Reshaping an antibody Fv against a CRM domain-containing protein

The surface this antibody covers on its target, a CRM domain-containing protein, is mostly helical, with adjoining loops, and mixes small hydrophobic side chains with acidic ones.

The target: MLSREKKSLRQIAHHLDSVILVGDQGVTSGVELETERALKDHELIKVKISISDREARDLAAHALAATCHAEIVQRIGRVFVFYRENPKANPKLSNVKRFA

The starting Fv: VH: QVQLVQSGGEVKKPGASVKVSCKASGYTFTNFNISWVRQAPGQGLEWMGWINPNNGNTNYEQKFQGRVTMTTDTSTGTAYMELRSLTSDDTAVYYCARDYKVLKNTILYFGMGVWGQGTTVTVSS VL: DIQLTQSPDSLAVSLGERATINCKSSQSLLSEKFNKNFLAWYQQKPGQPPKLLIYWADIRFSGVPDRFSGSGSGTDFTLTISSLQAEDVAVYYCQQLYSSSYTFGGGTKVDIK

Predicted complex (target, then binder):
Amino acid sequence: MLSREKKSLRQIAHHLDSVILVGDQGVTSGVELETERALKDHELIKVKISISDREARDLAAHALAATCHAEIVQRIGRVFVFYRENPKANPKLSNVKRFA
Amino acid sequence: QVQLVQSGGEVKKPGASVKVSCKASGYTFTNFNISWVRQAPGQGLEWMGWINPNNGNTNYEQKFQGRVTMTTDTSTGTAYMELRSLTSDDTAVYYCARDYKVLKNTILYFGMGVWGQGTTVTVSS
Amino acid sequence: DIQLTQSPDSLAVSLGERATINCKSSQSLLSEKFNKNFLAWYQQKPGQPPKLLIYWADIRFSGVPDRFSGSGSGTDFTLTISSLQAEDVAVYYCQQLYSSSYTFGGGTKVDIK
Repeated sequence: MLSREKKSLRQIAHHLDSVILVGDQGVTSGVELETERALKDHELIKVKISISDREARDLAAHALAATCHAEIVQRIGRVFVFYRENPKANPKLSNVKRFA
Repeated sequence: QVQLVQSGGEVKKPGASVKVSCKASGYTFTNFNISWVRQAPGQGLEWMGWINPNNGNTNYEQKFQGRVTMTTDTSTGTAYMELRSLTSDDTAVYYCARDYKVLKNTILYFGMGVWGQGTTVTVSS
Repeated sequence: DIQLTQSPDSLAVSLGERATINCKSSQSLLSEKFNKNFLAWYQQKPGQPPKLLIYWADIRFSGVPDRFSGSGSGTDFTLTISSLQAEDVAVYYCQQLYSSSYTFGGGTKVDIK
């Protein structure tokens, strides 16, 4: 993904609330399923990872993104912005389409 | 601060055993595997195996099967590696390292991000 | 077993110049399920434990300077130090984590010319 595309996505993401929470148990199957559904519907989401160990937090973010075939376009502290394009996404649910 | 602090160096005779400890701090001990890696003088790195502190499962490199035992004490956050039937070829620095493994349906191998300081084991007659 | 061959065995590079280290695997390290190569790079200075630099072939580990980068896929991988600094004198190792038996490369020693 080009840097210009990431900048556009970051500006949209600024206005979003976190919709996925990853706790101390890390990337569970429940978190994976919730993240998959959120990406399918919204394409661009915020994931908050409350693991206190910074290195473990970063690894969990990359693990979740890889499992869901998403790209991490921004990181602010414990919040990670995930993106996965869905051409068939409902325009009323897609954060990329409804805030464009 | 995430740390792994190992026990002190040891001198052993051939045929003896050695048990090296690795005290973890600064993180939830059961969330990560512990790998053991050794390095003979002037040589490269050799992976020996890992242990999952959450369930006690181990995976040993074939070369060490039957000679190595890896254990943990979750109440103290300490990993142990015992190597039996020592020979001079076992003279090395032994490292413990934190190895990240995501639970359940996601097993992704990242490498070893936190290492102990090393324990020198010298096997001489 | 997966064999890793590093080249060169040693390398001398002037300060501020680029250092390039290669690692070749006897079989593919690409997980098609995750589209990630399970290869890591480590730096080891004399008398110190190894330090993780790169994981999944191209992702910098936390706290690693930007001058370190990894590339490659499948069987051929490269570690690049874009502008060598005095503190980068070390031995560098690749490691595969694709199989259940983790294998290290033989190492590449980097010195200042």

Numbering runs sequentially along each chain rather than by an antibody scheme. Every structure and every effect on binding here comes from computation, not from experiment. Each round mutates the incumbent, the best design so far.

1. Heavy-chain Leu108 rests against target Ala63. How would you describe the impact of Leu108 to Trp on binding? Negligible, the prediction says, and the incumbent stays. The indole keeps Ala63 and reaches target Val27, but heavy-chain Val102 loses its own contact with Val27, so one contact may simply replace another.

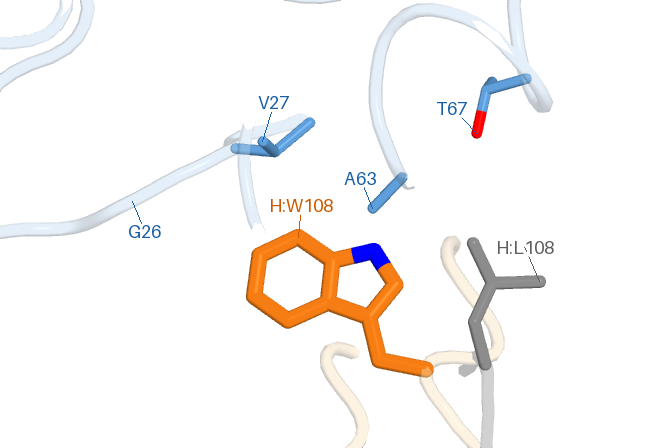
Heavy-chain Leu108 to Trp beside target Val27, Ala63 and Thr67, with the old side chain gray, the new one orange and the target's residues blue. Dashes in these pictures mark polar contacts in a single prediction; a bond that most other predictions lack is treated as absent in the text.

2. Heavy-chain Tyr27 only grazes target Asp53. What does Tyr27 to Val do to the bound state? In the model it is essentially unaltered, and Tyr27 stays. Valine makes no steady contact, while heavy-chain Leu103 gains target Ala63 and Val102 loses target Val27. The ring apparently contributes little.

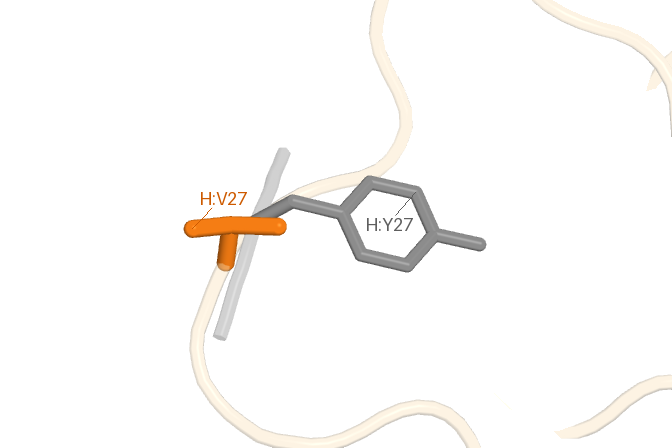
Heavy-chain Tyr27 to Val, with the old binder overlaid on the new pose and no target residue near enough to draw.

3. Heavy-chain Phe110 lies on target Leu59 and Ala63. Is Phe110 to Arg predicted to improve on the incumbent? No, it is a long step backward. The variant cannot be placed reliably, so its contacts are unknown. A charged side chain probably suits this hydrophobic patch poorly, since burying it means stripping away its water.

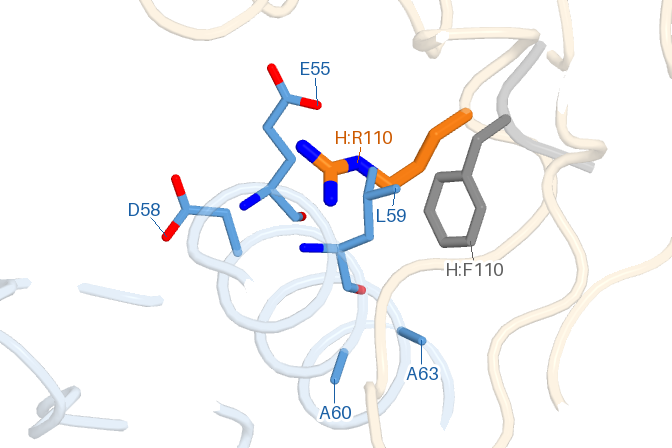
Heavy-chain Phe110 to Arg, overlaid on the earlier pose near target Glu55, Asp58, Leu59 and Ala63.

4. Heavy-chain Arg98 forms salt bridges with target Asp53 and Glu55, and light-chain Lys36 leans on target Ala66. What verdict would you give Arg98 to Asn with Lys36 to Ile? Very unfavourable; predicted binding falls sharply, and no trustworthy pose emerges. Losing the charge that pairs with two acids is the likelier cause, although the light-chain mutation may share the blame.

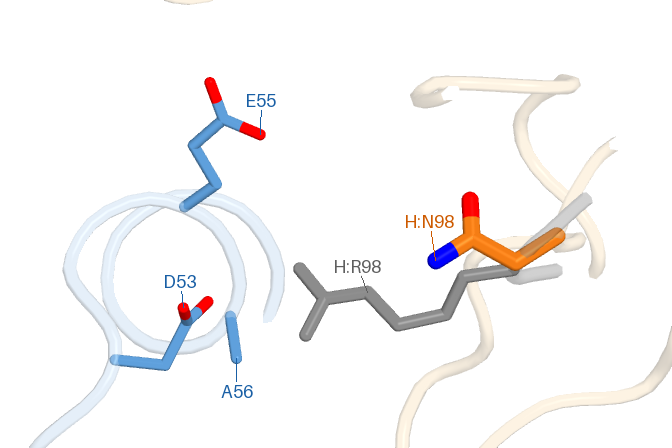
Heavy-chain Arg98 to Asn, with target Asp53, Glu55 and Ala56.

5. Heavy-chain Asn105 brushes target Ser29 and Glu32, and light-chain Ser62 skims target Arg54, Glu55 and Asp58. What impact would you expect from Asn105 to Ile with Ser62 to Asp? Hardly any is predicted, and neither is kept. Ile105 settles against target Thr28, Ser29 and Glu32, while Asp62 forms a salt bridge with Arg54 but sits near the like-charged Asp58. Heavy-chain Lys104 gains a hydrogen bond to target Gln25, and Val102 loses target Val27. Gains and costs plausibly cancel.

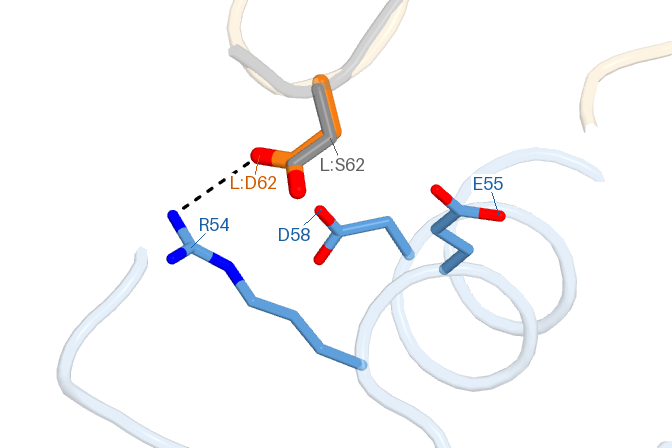
Light-chain Ser62 to Asp, with target Arg54, Glu55 and Asp58.

6. Heavy-chain Tyr100 covers target Ala56 and Leu59, and light-chain Lys33 just reaches target His69. How does the bound state respond to Tyr100 to Phe with Lys33 to Tyr? It is predicted to be greatly destabilised. There is no dependable structure to explain why. The hydroxyl of Tyr100 may matter, or the new light-chain ring may fit badly.

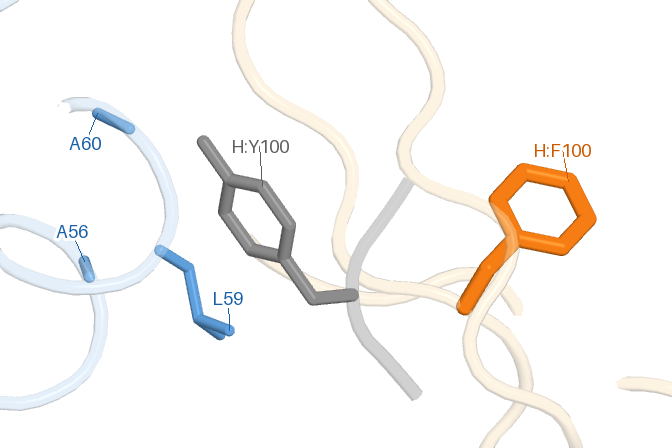
Heavy-chain Tyr100 to Phe, with target Ala56, Leu59 and Ala60.

7. Heavy-chain Lys104 has no steady target contact, and light-chain Tyr55, a framework residue, sits on target Leu59. Does Lys104 to Arg with Tyr55 to Phe beat the incumbent? Yes, it is a predicted improvement, and both mutations carry forward. Phe55 meets target His62 as well as Leu59, Arg104 finds no steady partner, and heavy-chain Val102 loses target Val27. This suggests that a ring without a hydroxyl seats better here, though neither mutation is tested alone.

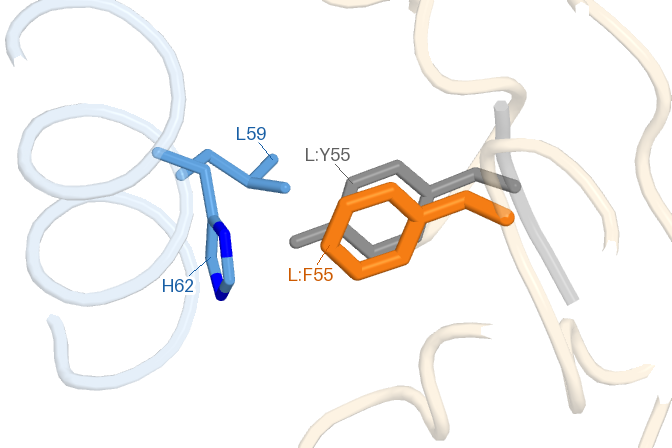
Light-chain Tyr55 to Phe, with target Leu59 and His62.

8. Light-chain Ile59 presses against target His62. What is your verdict on Ile59 to Leu? Neutral; computed binding is flat, and isoleucine stays. Leucine, branched one carbon further out, only grazes His62, so close packing from this position seems to count for little.

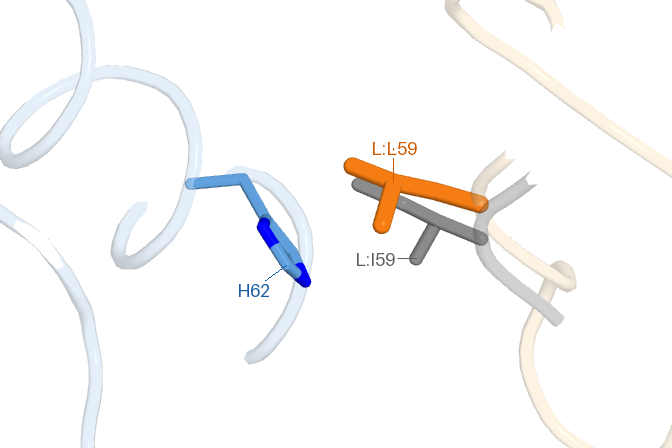
Light-chain Ile59 to Leu, with target His62.

9. Light-chain Phe55 now spans target Leu59 and His62. How would you describe the effect of Phe55 to Ser? Strongly negative, by prediction. No convincing pose is found, but serine is presumably too short and polar to fill the ring's place. A framework position can evidently matter as much as one in a binding loop.

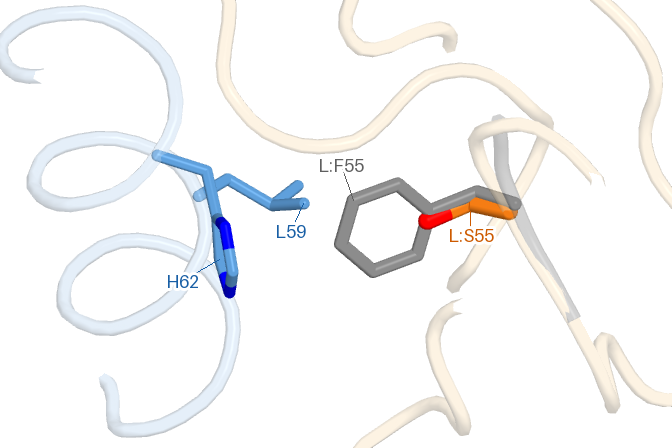
Light-chain Phe55 to Ser, overlaid on the earlier pose beside target Leu59 and His62.

10. Heavy-chain Leu108 touches target Ala63, and heavy-chain Gly113 scarcely meets target Glu55. What becomes of the bound state with Leu108 to Thr and Gly113 to Arg? It is destabilised in the model, and the pair is dropped. Arg113 lies against Glu55 and forms a salt bridge, but Thr108 loses hold of the target. The lost hydrophobic contact may outweigh the new charge pair, or replacing a flexible glycine may strain the loop.

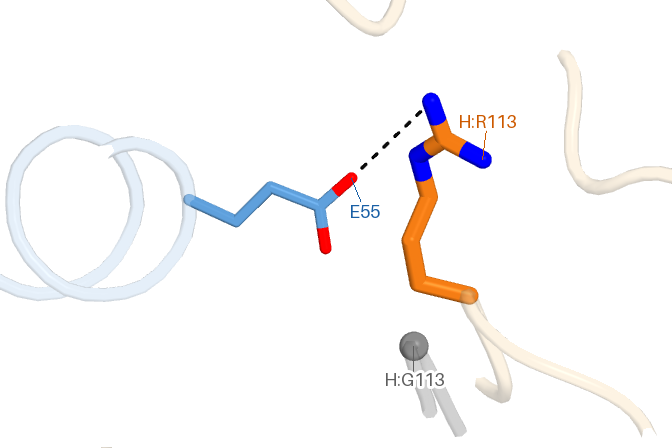
Heavy-chain Gly113 to Arg, with target Glu55.

11. Heavy-chain Tyr109 makes no lasting contact with the target. Would Tyr109 to Ser improve on the incumbent? Yes, it is computed to bind better and becomes the new incumbent. Serine makes no lasting contact either, so the contacts do not explain the gain. Perhaps a smaller residue helps the loop position its neighbours Leu108 and Phe110.

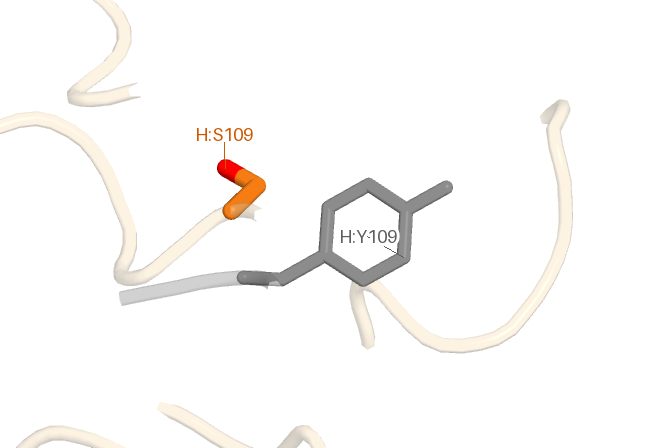
Heavy-chain Tyr109 to Ser, with no target residue close enough to show.

12. Heavy-chain Tyr27 still grazes target Asp53, and light-chain Phe61 rests on target Glu55 and Leu59. How would you judge Tyr27 to Gln with Phe61 to Tyr? Favourable; predicted binding rises, and both join the incumbent. Gln27 packs against Asp53, while Tyr61 gives up Leu59 and adds a hydrogen bond to Glu55. Heavy-chain Val2 and Phe110 lose target Asp53 and His62 respectively, and heavy-chain Asn31 loses its hydrogen bond to the backbone of target Asp24. Polar groups probably suit this acidic edge, but the credit cannot be divided.

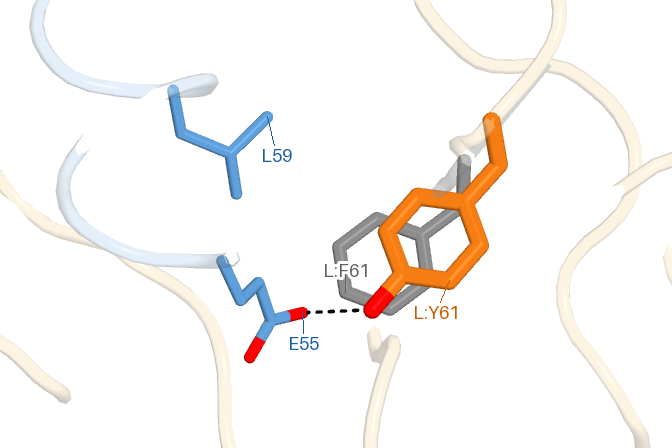
Light-chain Phe61 to Tyr, with target Glu55 and Leu59.

13. Heavy-chain Ile107 has no steady target partner, and light-chain Phe55 lies on target Leu59 and His62. What impact do Ile107 to His and Phe55 to Tyr have together? A heavily negative one is predicted. Tyr55 keeps Leu59 and swaps packing on His62 for a hydrogen bond, while His107 makes no steady contact. That fits a preference for Phe at this position, although the histidine could also disturb its own loop.

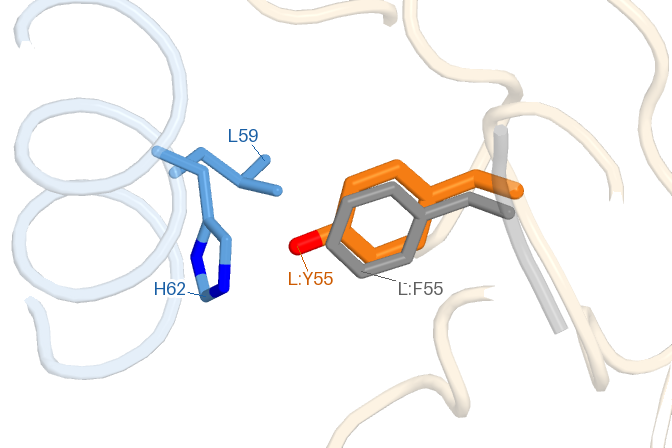
Light-chain Phe55 to Tyr, with target Leu59 and His62.

14. Heavy-chain Asn31 lightly touches target Asp24 and Gln25, and heavy-chain Tyr100 covers target Ala56, Leu59 and Ala60. How does the bound state fare with Asn31 to Asp and Tyr100 to Gly? It is severely destabilised in the calculation. Neither new residue holds the target. Heavy-chain Thr28, Phe32 and Arg104 gain contacts with target Asp53, Leu59 and Glu32 respectively, while Val102 loses target Val27. The gains seemingly cannot replace the ring, and Asp31 may also be unwelcome near the acidic Asp24.

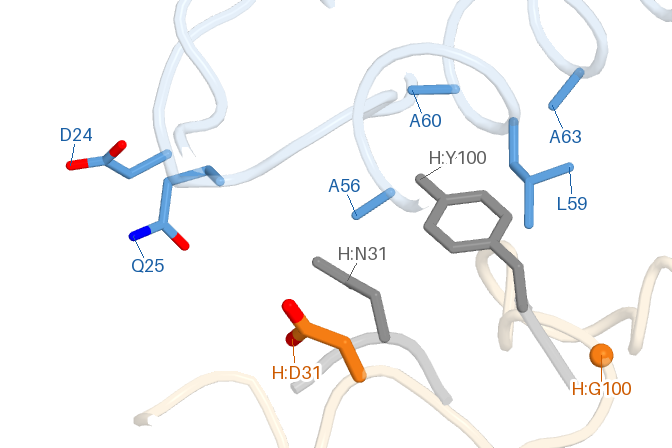
Heavy-chain Tyr100 to Gly and Asn31 to Asp, with target Asp24, Gln25, Ala56, Leu59 and Ala60.

15. Heavy-chain Gln27 sits against target Asp53, and heavy-chain Phe110 against target Leu59 and Ala63. Is Gln27 to Tyr with Phe110 to Gln an advance on the incumbent? No, it is predicted to be far worse. Tyr27 only brushes Asp53. Gln110 keeps Leu59 and hydrogen-bonds to its backbone but leaves Ala63, and heavy-chain Tyr100 and Val102 lose target Ala56 and Val27 respectively. Given round 3, the missing phenyl ring is the likelier cause.

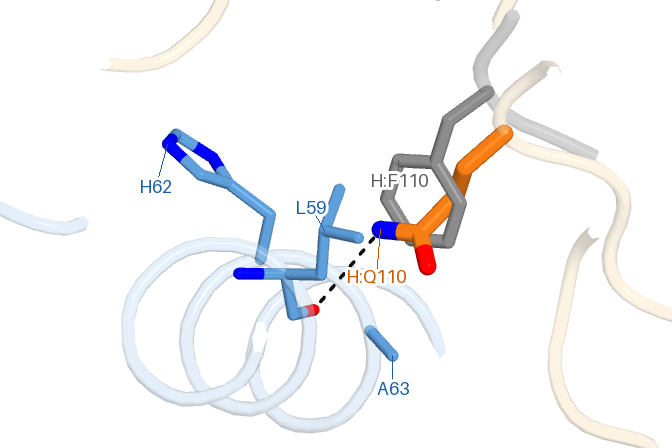
Heavy-chain Phe110 to Gln, with target Leu59, His62 and Ala63.

The best design is the incumbent from round 12, predicted to bind far better than the start. It carries heavy-chain Tyr27 to Gln, Lys104 to Arg and Tyr109 to Ser, with light-chain Tyr55 to Phe and Phe61 to Tyr.

Its sequence: VH: QVQLVQSGGEVKKPGASVKVSCKASGQTFTNFNISWVRQAPGQGLEWMGWINPNNGNTNYEQKFQGRVTMTTDTSTGTAYMELRSLTSDDTAVYYCARDYKVLRNTILSFGMGVWGQGTTVTVSS VL: DIQLTQSPDSLAVSLGERATINCKSSQSLLSEKFNKNFLAWYQQKPGQPPKLLIFWADIRYSGVPDRFSGSGSGTDFTLTISSLQAEDVAVYYCQQLYSSSYTFGGGTKVDIK

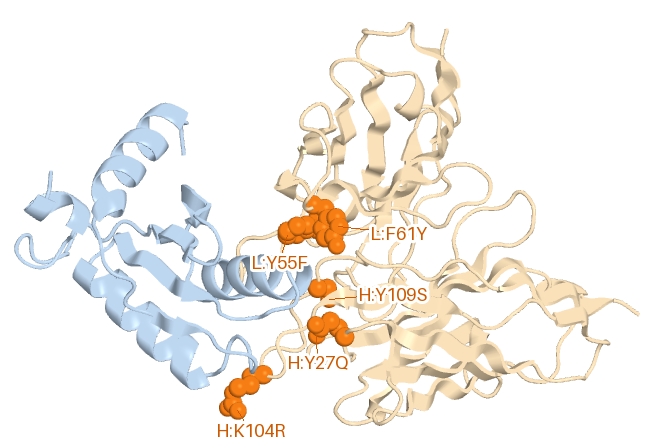
The final complex, with the target pale blue, the binder pale orange and the side chains that differ from the start as orange spheres.

So what does this target want? The predictions favour aromatic rings over its helical patch of Ala56, Leu59, His62 and Ala63. The clearest cases are heavy-chain Phe110 and light-chain Phe55, each tested alone; the case for heavy-chain Tyr100 rests on paired mutations. Nearby, heavy-chain position 108 accepts either Leu or Trp.

At the target's acidic Asp53 and Glu55, paired mutations point to the positive charge of heavy-chain Arg98, supported by polar heavy-chain Gln27 and light-chain Tyr61. Away from direct contact, heavy-chain position 109 does better with Ser than with Tyr. The predictions discourage trading the central rings for small, polar or charged side chains, and they do not reward a new hydrogen bond or salt bridge that comes at the cost of that central packing.